The starting design is a nanobody directed at a DUF695 domain-containing protein from Streptococcus, and it sits with all three CDR loops against the target. Every structure and binding outcome described here is a computational prediction, and none has been measured.

Target sequence: MTYEFCLEYGTYPLKNVLADLDEGNEAPDFIKGNTDLVEKLDRLNNHFHQLFLVIESQFFFVGHDKPELLALVKKEHSEIVTILEKDYPNETIKIERFYWE

Starting nanobody: QLQLVETGGGLVKPGGSLRLSCVVSGFRISGRGMAWVRQAPGKELEWVSSIIASISSTYYEDSVKGRFTISTDNAKNTLYLQMSSLKPEDTAVYYCARLLAGNHPSDYWGQGTQVTVSS

Co-folded model of the target and the binder:
Amino acid sequence: MTYEFCLEYGTYPLKNVLADLDEGNEAPDFIKGNTDLVEKLDRLNNHFHQLFLVIESQFFFVGHDKPELLALVKKEHSEIVTILEKDYPNETIKIERFYWE
Amino acid sequence: QLQLVETGGGLVKPGGSLRLSCVVSGFRISGRGMAWVRQAPGKELEWVSSIIASISSTYYEDSVKGRFTISTDNAKNTLYLQMSSLKPEDTAVYYCARLLAGNHPSDYWGQGTQVTVSS
């Protein structure tokens, strides 16, 4: 089973890439026992989605207008990368770069 | 592991039709944003069409509306671009790409397929 850690609008940041859309909005089962990590992922996801403005079914990135929130999201992303690399080093998790510069 | 492969390009006369295919491996396109982007010789990349299957939304650049149709076959994990009424101005390398939001592409792009419209 293959997972990715990727900030993508409309889905949870840690997700199964081989599953269809209907499984995309909660923490994967394999980390649910790691409540500290789940809490960090939930905060990241909440803050990330505040960087978008939805108008007429379009998703506009507005992070450049919210530099403190953007910096927080970048920091939270980096912290979770460190945790995933430390605690899940041989798991099938593709860690994506931070695209939201 | 993650791979997007475009096929279906070629030489076609003005007014002709082509169907481009993008076969995706390593992730499910169902629920993801996907796009076709093209680059004509000496020109900047131009966003042609996109589909966001989760909200059943499609977008087309004005110059291709009514001539091009984007679609997916989730069972084959394949993105399509049906092109008709082709014009010399449509000559370009066509790429498929995964989107992360609206018009924000990821690093996941195909290698491209050449479409040439010429008499």

Residues are numbered sequentially along each chain, not by an antibody scheme. The binder's CDR1 lies along the target loop from Val17 to Asp20, and its Arg32 and Arg98 both reach target Glu4 and Glu8. CDR2 rests against target Leu21 and Phe59. CDR3 meets the target's aromatic Phe52, Phe61, Tyr99 and Trp100, then ends beside target Glu96 and Arg97. Each design is made from the template, meaning the best design so far, which is initially the starting nanobody.

The first design changes binder Arg32, which forms salt bridges with target Glu4 and Glu8, to Tyr. Predicted binding goes down sharply. The variant has no dependable pose, so its contacts cannot be read. A neutral ring probably cannot replace a positive charge between carboxylates.

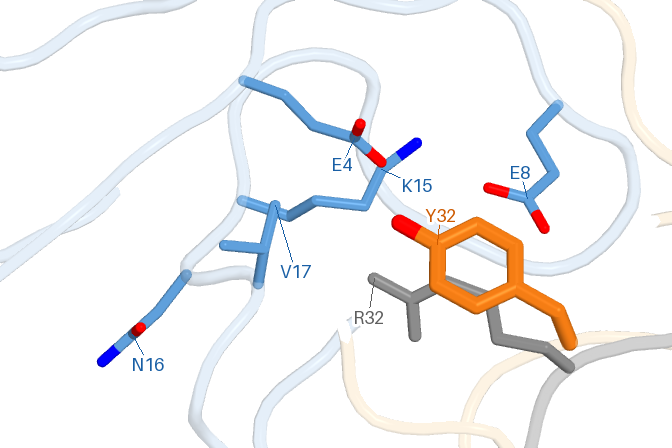
Arg32 to Tyr is overlaid on the template's pose, with the old side chain gray, the new one orange, and target residues including Glu4 and Glu8 blue. Throughout, dashed lines are the polar contacts of just the one model drawn; the text follows the consensus of the predictions, so the two can differ.

The next design pairs Gly31 to Phe with Tyr108 to Lys. Gly31 grazes target Leu21, while Tyr108 lies against target Glu96 and hydrogen-bonds to it. Carrying both, the binder is predicted to bind far worse than the template, and its placement is uncertain. Crowding in CDR1 or loss of the tyrosine's contacts could be responsible.

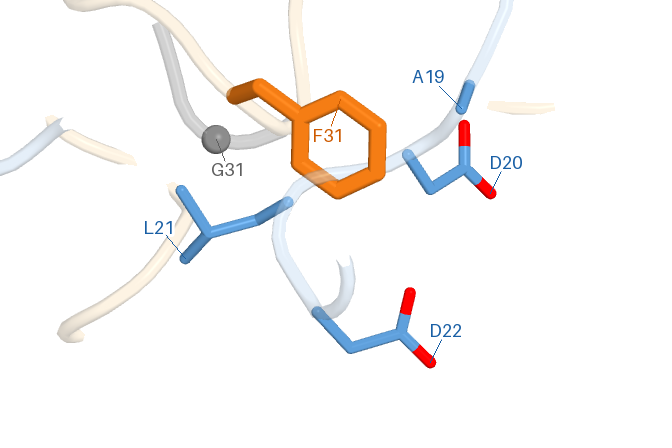
Gly31 to Phe is overlaid on the template's pose beside target Ala19 to Asp22.

Consider Arg98 to Tyr. This CDR3 arginine pairs with target Glu4 and Glu8, but also sits near the like charge of target Lys15. The substitution badly hurts predicted binding, and no clear pose emerges. The salt bridges likely matter more than any relief from repulsion.

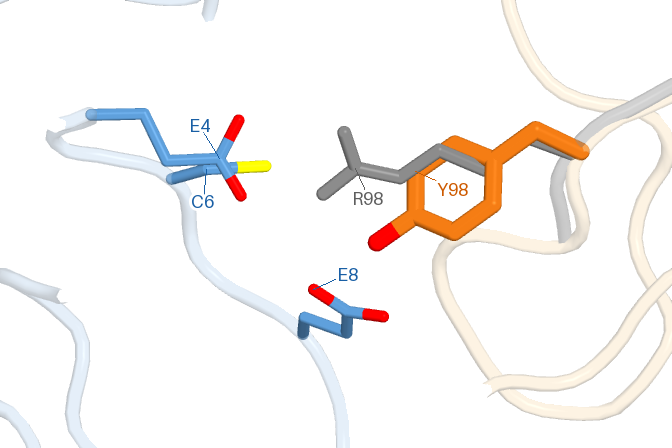
Arg98 to Tyr is shown in the template's pose with target Glu4, Cys6 and Glu8.

Gly26 to Asn comes with Arg32 to Ile. The glycine brushes target Val17 and Leu18, and the arginine bridges the target's Glu4 and Glu8. This variant's modelled grip is far looser than before, with no settled placement. Losing the charge is a plausible cause, although Asn26 may contribute.

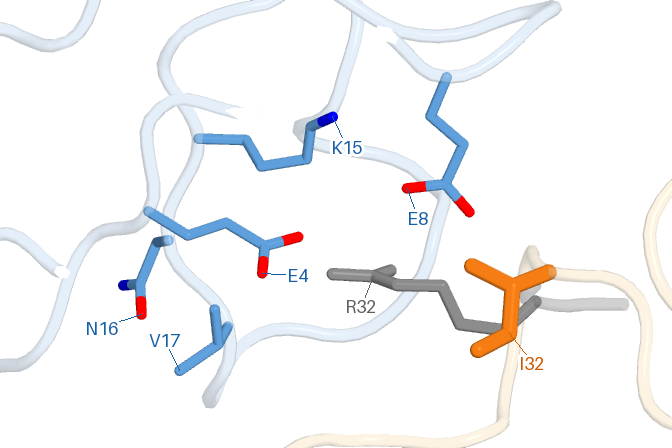
Arg32 to Ile is shown in the template's pose near target Glu4, Glu8 and Lys15.

Ser106 to Ala removes a hydroxyl from a CDR3 residue resting on target Tyr99. Taken on its own, it appears to disfavor binding strongly in the prediction. The binder can no longer be placed reliably, and the serine's modest contact does not explain so large an effect.

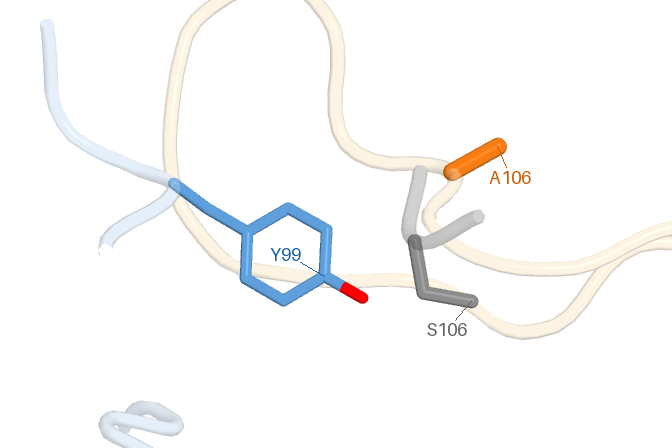
Ser106 to Ala is overlaid on the template's pose next to target Tyr99.

Leu100 to Asn alters a binder residue that nestles against target Glu8, Tyr99 and Trp100 and bonds backbone to backbone with target Tyr9. When it is introduced, computed binding is greatly weakened and the pose becomes uncertain. Asparagine is similar in size but polar, so it probably suits the aromatic surface poorly.

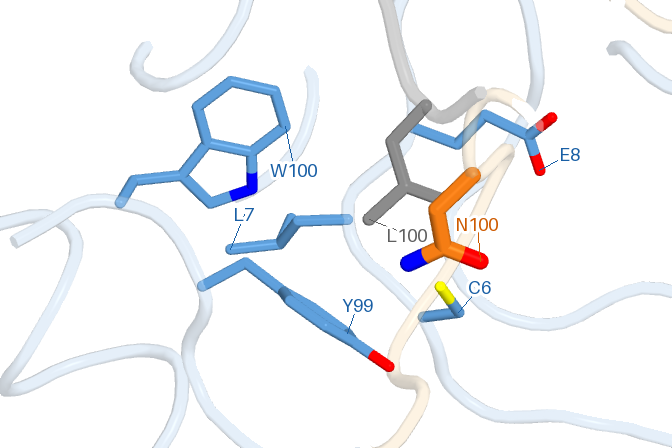
Leu100 to Asn is shown in the template's pose among target Glu8, Tyr99 and Trp100.

Ile52 to Thr, at a CDR2 contact with target Phe59, is now combined with Arg98 to Tyr, at the salt bridges to target Glu4 and Glu8. Predicted binding falls steeply, leaving no trustworthy pose. Tyr98 alone already does this, so we learn little about Thr52.

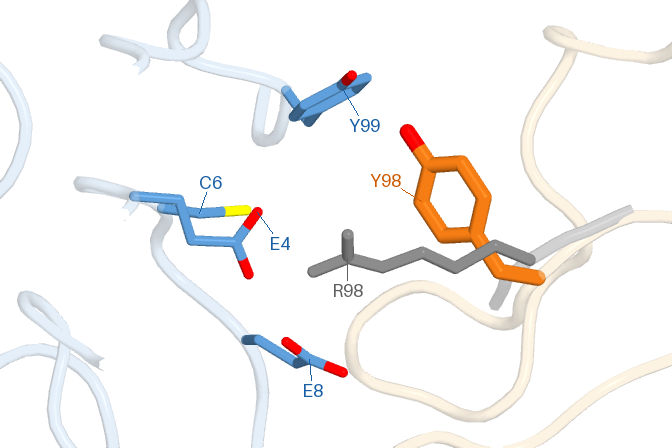
Arg98 to Tyr is overlaid on the template's pose with target Glu4, Glu8 and Tyr99.

Ser30 to Arg replaces a small CDR1 residue lying against target Asp20. Carrying it, the binder is expected to bind far worse than the template. No convincing pose is found, despite the nearby opposite charge. Perhaps the loops approach too closely to admit a long side chain.

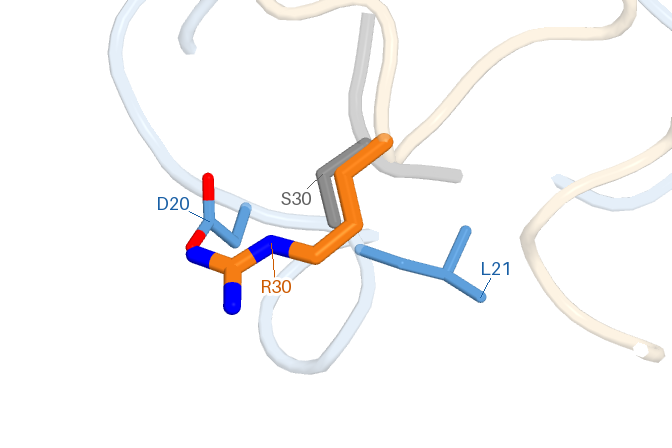
Ser30 to Arg is shown in the template's pose beside target Asp20 and Leu21.

Now take Arg32 to Thr, which puts a short polar residue at the salt bridges to target Glu4 and Glu8. It severely hurts modelled binding, and the placement is unresolved. Aromatic and small polar replacements both fare poorly alone, suggesting that this position needs arginine's charge and reach.

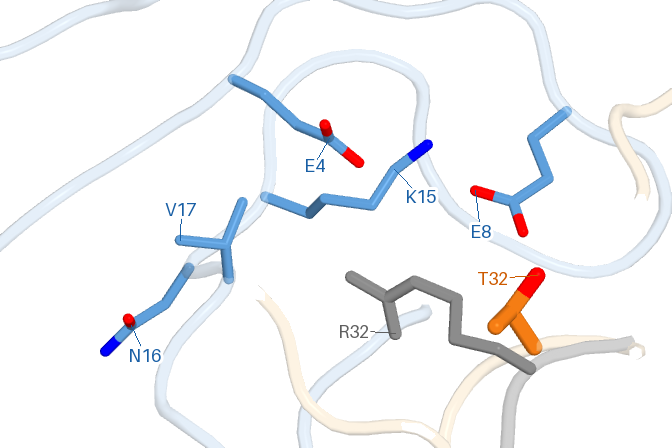
Arg32 to Thr is overlaid on the template's pose near target Glu4, Glu8 and Asn16.

Arg98 to Ser shortens the binder's other partner for target Glu4 and Glu8. The variant's predicted grip is much looser, again without a reliable pose. Since serine fares as poorly as tyrosine, lost charge is a likelier explanation than bulk.

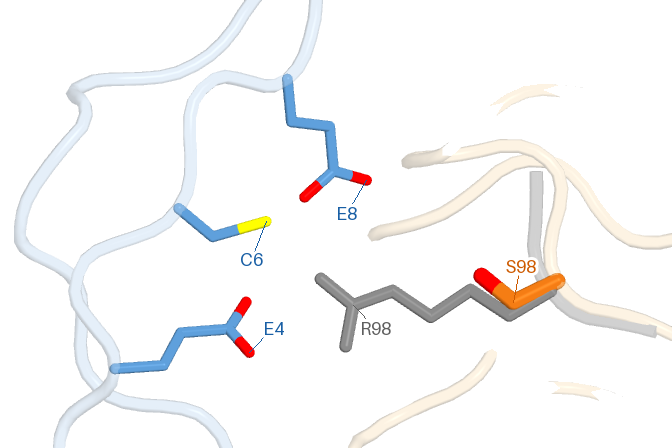
Arg98 to Ser is shown in the template's pose with target Glu4, Cys6 and Glu8.

Asp107 to Glu lengthens a CDR3 residue that forms a salt bridge with target Arg97, leans on target Tyr99 and hydrogen-bonds to it through the backbone. By itself, the substitution appears to favor predicted binding, and this design becomes the template.

Glu107 keeps the salt bridge and packing, but loses the hydrogen bond and approaches the like charge of target Glu96. Elsewhere, binder Ser30 gains a backbone bond with target Leu21, and binder Arg32 settles against target Glu8. Binder Ala101 and Ser106 lose their packing with target Trp100 and Tyr99, respectively. The local contacts do not explain the gain, which may come from the reseating of CDR1.

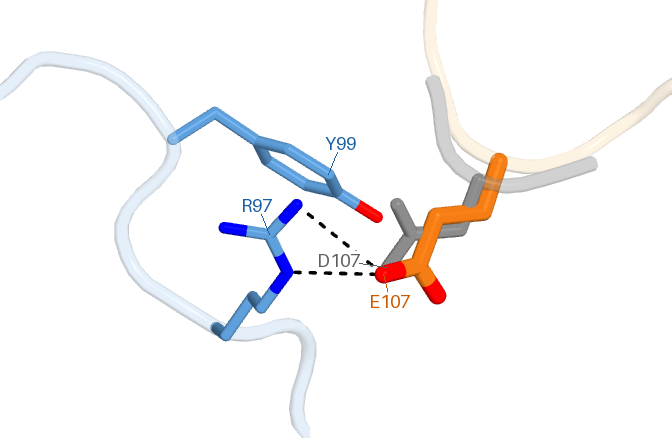
Asp107 to Glu is shown with target Arg97 and Tyr99.

Ser56 to Gly and Leu99 to Ala arrive together. Binder Ser56, in CDR2, has no persistent target contact, and binder Leu99, in CDR3, only skims target Glu8. When the pair is introduced, computed binding is improved, and both substitutions join Glu107 in the template.

Neither new residue adds a contact of its own. Binder Arg32 gains a hydrogen bond to the backbone of target Asn16 while losing its salt bridge with target Glu8. The backbone of binder Gly33 now bonds to that glutamate, and binder Tyr59 meets target Phe59. The smaller residues may let the loops settle closer, but we cannot separate their contributions.

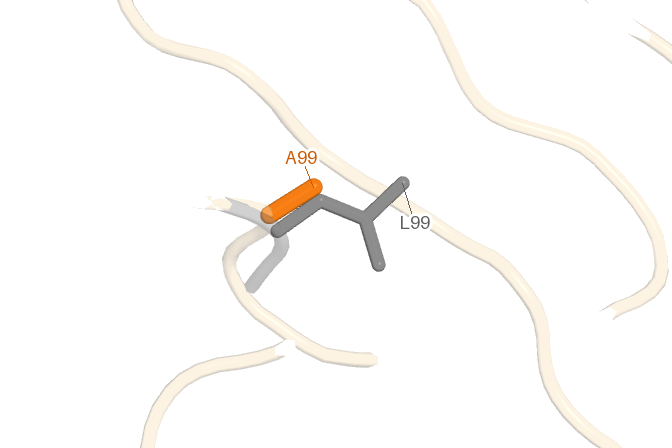
Leu99 to Ala is shown with no target residue close enough to draw.

The next design combines Arg28 to Asn with Ser30 to Tyr. Arg28 bonds backbone to backbone with target Val17, lies along target Leu18 to Asp20, and forms a salt bridge with that aspartate. Ser30 touches target Asp20 and hydrogen-bonds with target Asp22 and the Leu21 backbone. Carrying these substitutions, the binder is predicted to bind far worse than the template.

Asn28 keeps the Val17 and Leu18 contacts and bonds to the backbone of target Ala19, but the salt bridge is gone. Tyr30 merely rests on Leu21, and binder Gly33 loses its bond to target Glu8. Together the changes seem to dismantle the polar network holding this acidic loop.

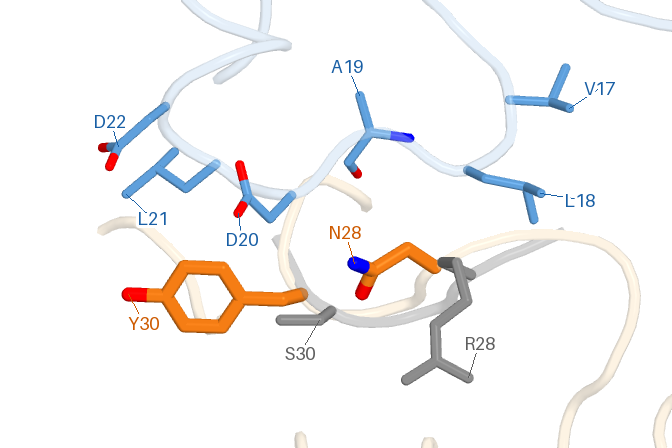
Arg28 to Asn and Ser30 to Tyr are shown along target Val17 to Asp22.

Let's turn to Glu107 to Asp, which restores the starting residue. In the template, the glutamate pairs with target Arg97 and lies against target Tyr99. The substitution helps predicted binding and is carried forward with Gly56 and Ala99.

Asp107 keeps those contacts, recovers the backbone hydrogen bond to Tyr99 and also bonds to it through the side chain. The shorter acid apparently fits better in this background, whereas glutamate is preferred in the starting one. A preference at one position can depend on the rest of the design.

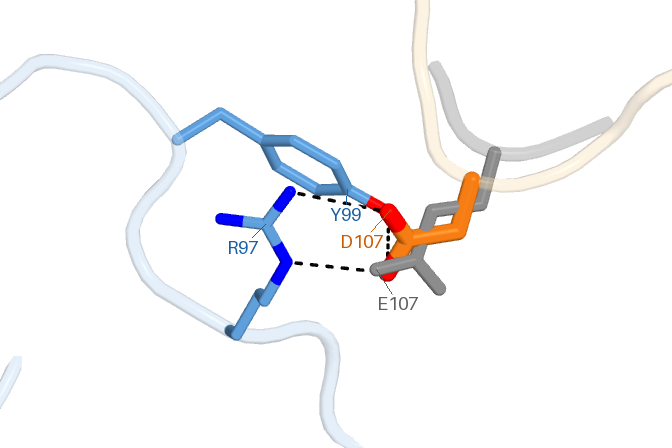
Glu107 to Asp is shown with target Arg97 and Tyr99.

Arg28 to Asp reverses the charge facing target Asp20, while Gly102 to Leu enlarges a CDR3 residue that hardly reaches target Phe59. This variant's modelled grip is looser than the template's. Leu102 does lie against Phe59, and Asp28 keeps its contacts with target Val17 and Leu18. However, the salt bridge disappears, and binder Ser30 loses its contacts with target Asp20 and Leu21. An acid facing an acidic loop probably costs more than the added packing returns.

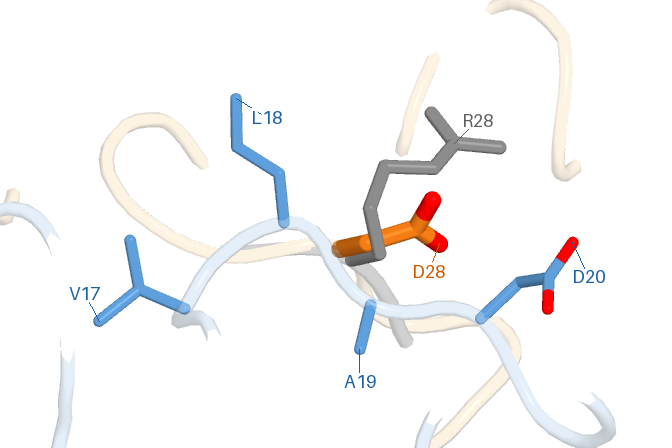
Arg28 to Asp is shown beside target Val17 to Asp20.

Phe27 to Leu changes a CDR1 residue in glancing contact with target Val17. Taken on its own, it appears roughly neutral for predicted binding, so the template keeps Phe27. Leu27 sits more fully against Val17, binder Ile55 replaces Ile52 against target Phe59, and binder Tyr108 loses its hydrogen bond to target Glu96. These small shifts may cancel.

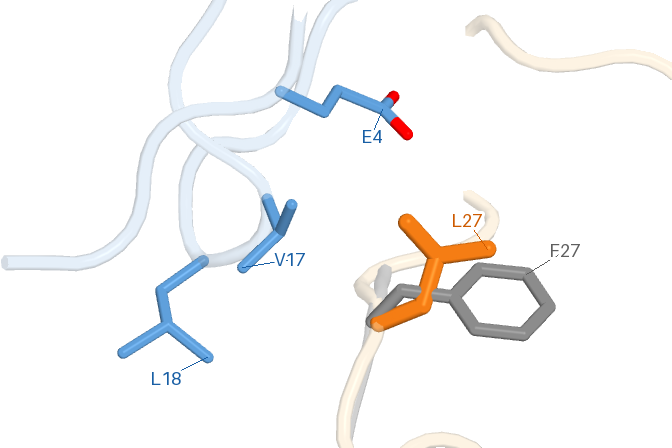
Phe27 to Leu is shown with target Glu4, Val17 and Leu18.

Gly31 to Lys is paired with Leu100 to Arg. Gly31 lightly touches target Thr11, Leu21 and Asp22. Leu100 fits among target Cys6, Glu8, Tyr99 and Trp100, with its backbone bonded to target Tyr9. When both enter the template, computed binding is greatly weakened.

Lys31 reaches target Asn16 and Val17, while Arg100 keeps only the Tyr99 and Trp100 contacts. Binder Ser30 loses its backbone bond to target Leu21, and binder Lys65 finds target Ser57. The binder seems to shift to accommodate the long side chains, sacrificing backbone pairing.

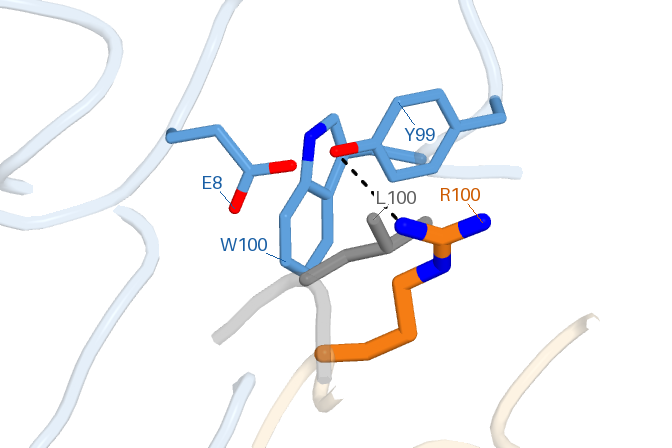
Leu100 to Arg is shown near target Glu8, Tyr99 and Trp100, with the template laid onto the variant's pose.

Arg28 to Lys keeps the charge of the residue paired with target Asp20, and Ala101 to Gly removes a methyl group lying among target Phe52, Phe59 and Trp100. Predicted binding goes down sharply. Lys28 retains only the contact with target Leu18, and Gly101 scarcely reaches the aromatic rings. Positive charge alone may be insufficient at position 28, though the missing methyl could equally explain the drop.

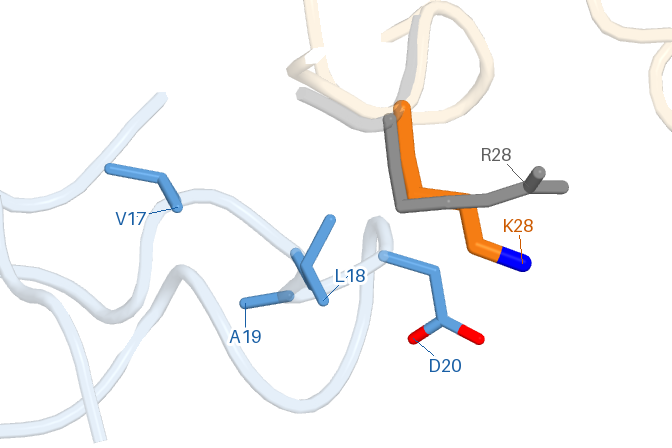
Arg28 to Lys is shown beside target Val17 to Asp20.

Gly31 to Gln comes with Ala101 to Trp. The glycine skims target Thr11, Leu21 and Asp22, and the alanine sits against target Phe52, Phe59 and Trp100. Carrying both, the binder is expected to bind far worse than the template. Gln31 meets target Asp20, while binder Ser30 loses that contact and its backbone bond to Leu21. Trp101 exchanges target Phe52 for Phe61. Extra bulk at either site may push the loops out of register.

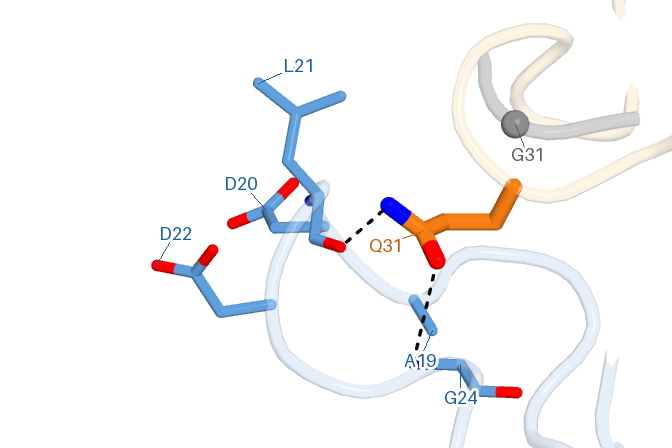
Gly31 to Gln is shown with target Ala19 to Asp22 and Gly24.

The best design of the series carries Ser56 to Gly and Leu99 to Ala, with position 107 back at Asp. It is predicted to bind far better than the start, and its interface is modelled with confidence.

Final nanobody: QLQLVETGGGLVKPGGSLRLSCVVSGFRISGRGMAWVRQAPGKELEWVSSIIASIGSTYYEDSVKGRFTISTDNAKNTLYLQMSSLKPEDTAVYYCARALAGNHPSDYWGQGTQVTVSS

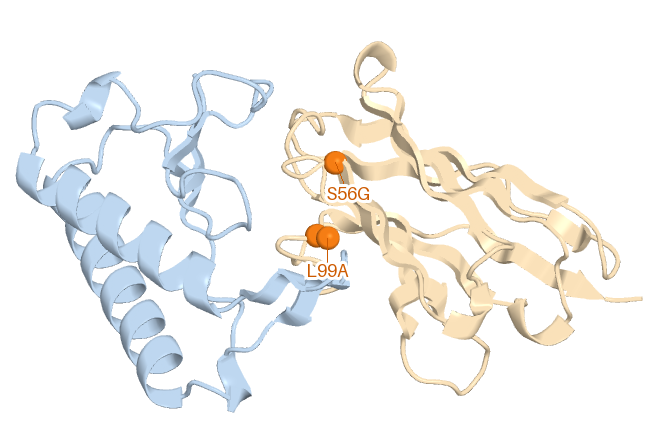
The whole final complex is shown with the target pale blue, the binder pale orange, and side chains that differ from the start as orange spheres.

Against this target, the predictions favor arginines at binder positions 32 and 98, facing the acidic patch of target Glu4 and Glu8. Along the target loop from Val17 to Asp22, they favor binder Arg28, a small Ser30 and Gly31, which together allow backbone pairing, although positions 28 and 31 are varied only alongside other substitutions.

On the target's aromatic surface, they favor a hydrophobic Leu100 and a compact Ala101 in the binder, with Ser106 retained beside target Tyr99. Binder position 107 presents an acid to target Arg97, preferably Asp in the best background. Small residues at binder positions 56 and 99 are favored as a pair despite making almost no contact, and position 27 accepts Phe or Leu. The changes to avoid, by these predictions, are removing the arginines at the acidic patch, making position 100 polar, and adding bulk where CDR1 runs close to the target.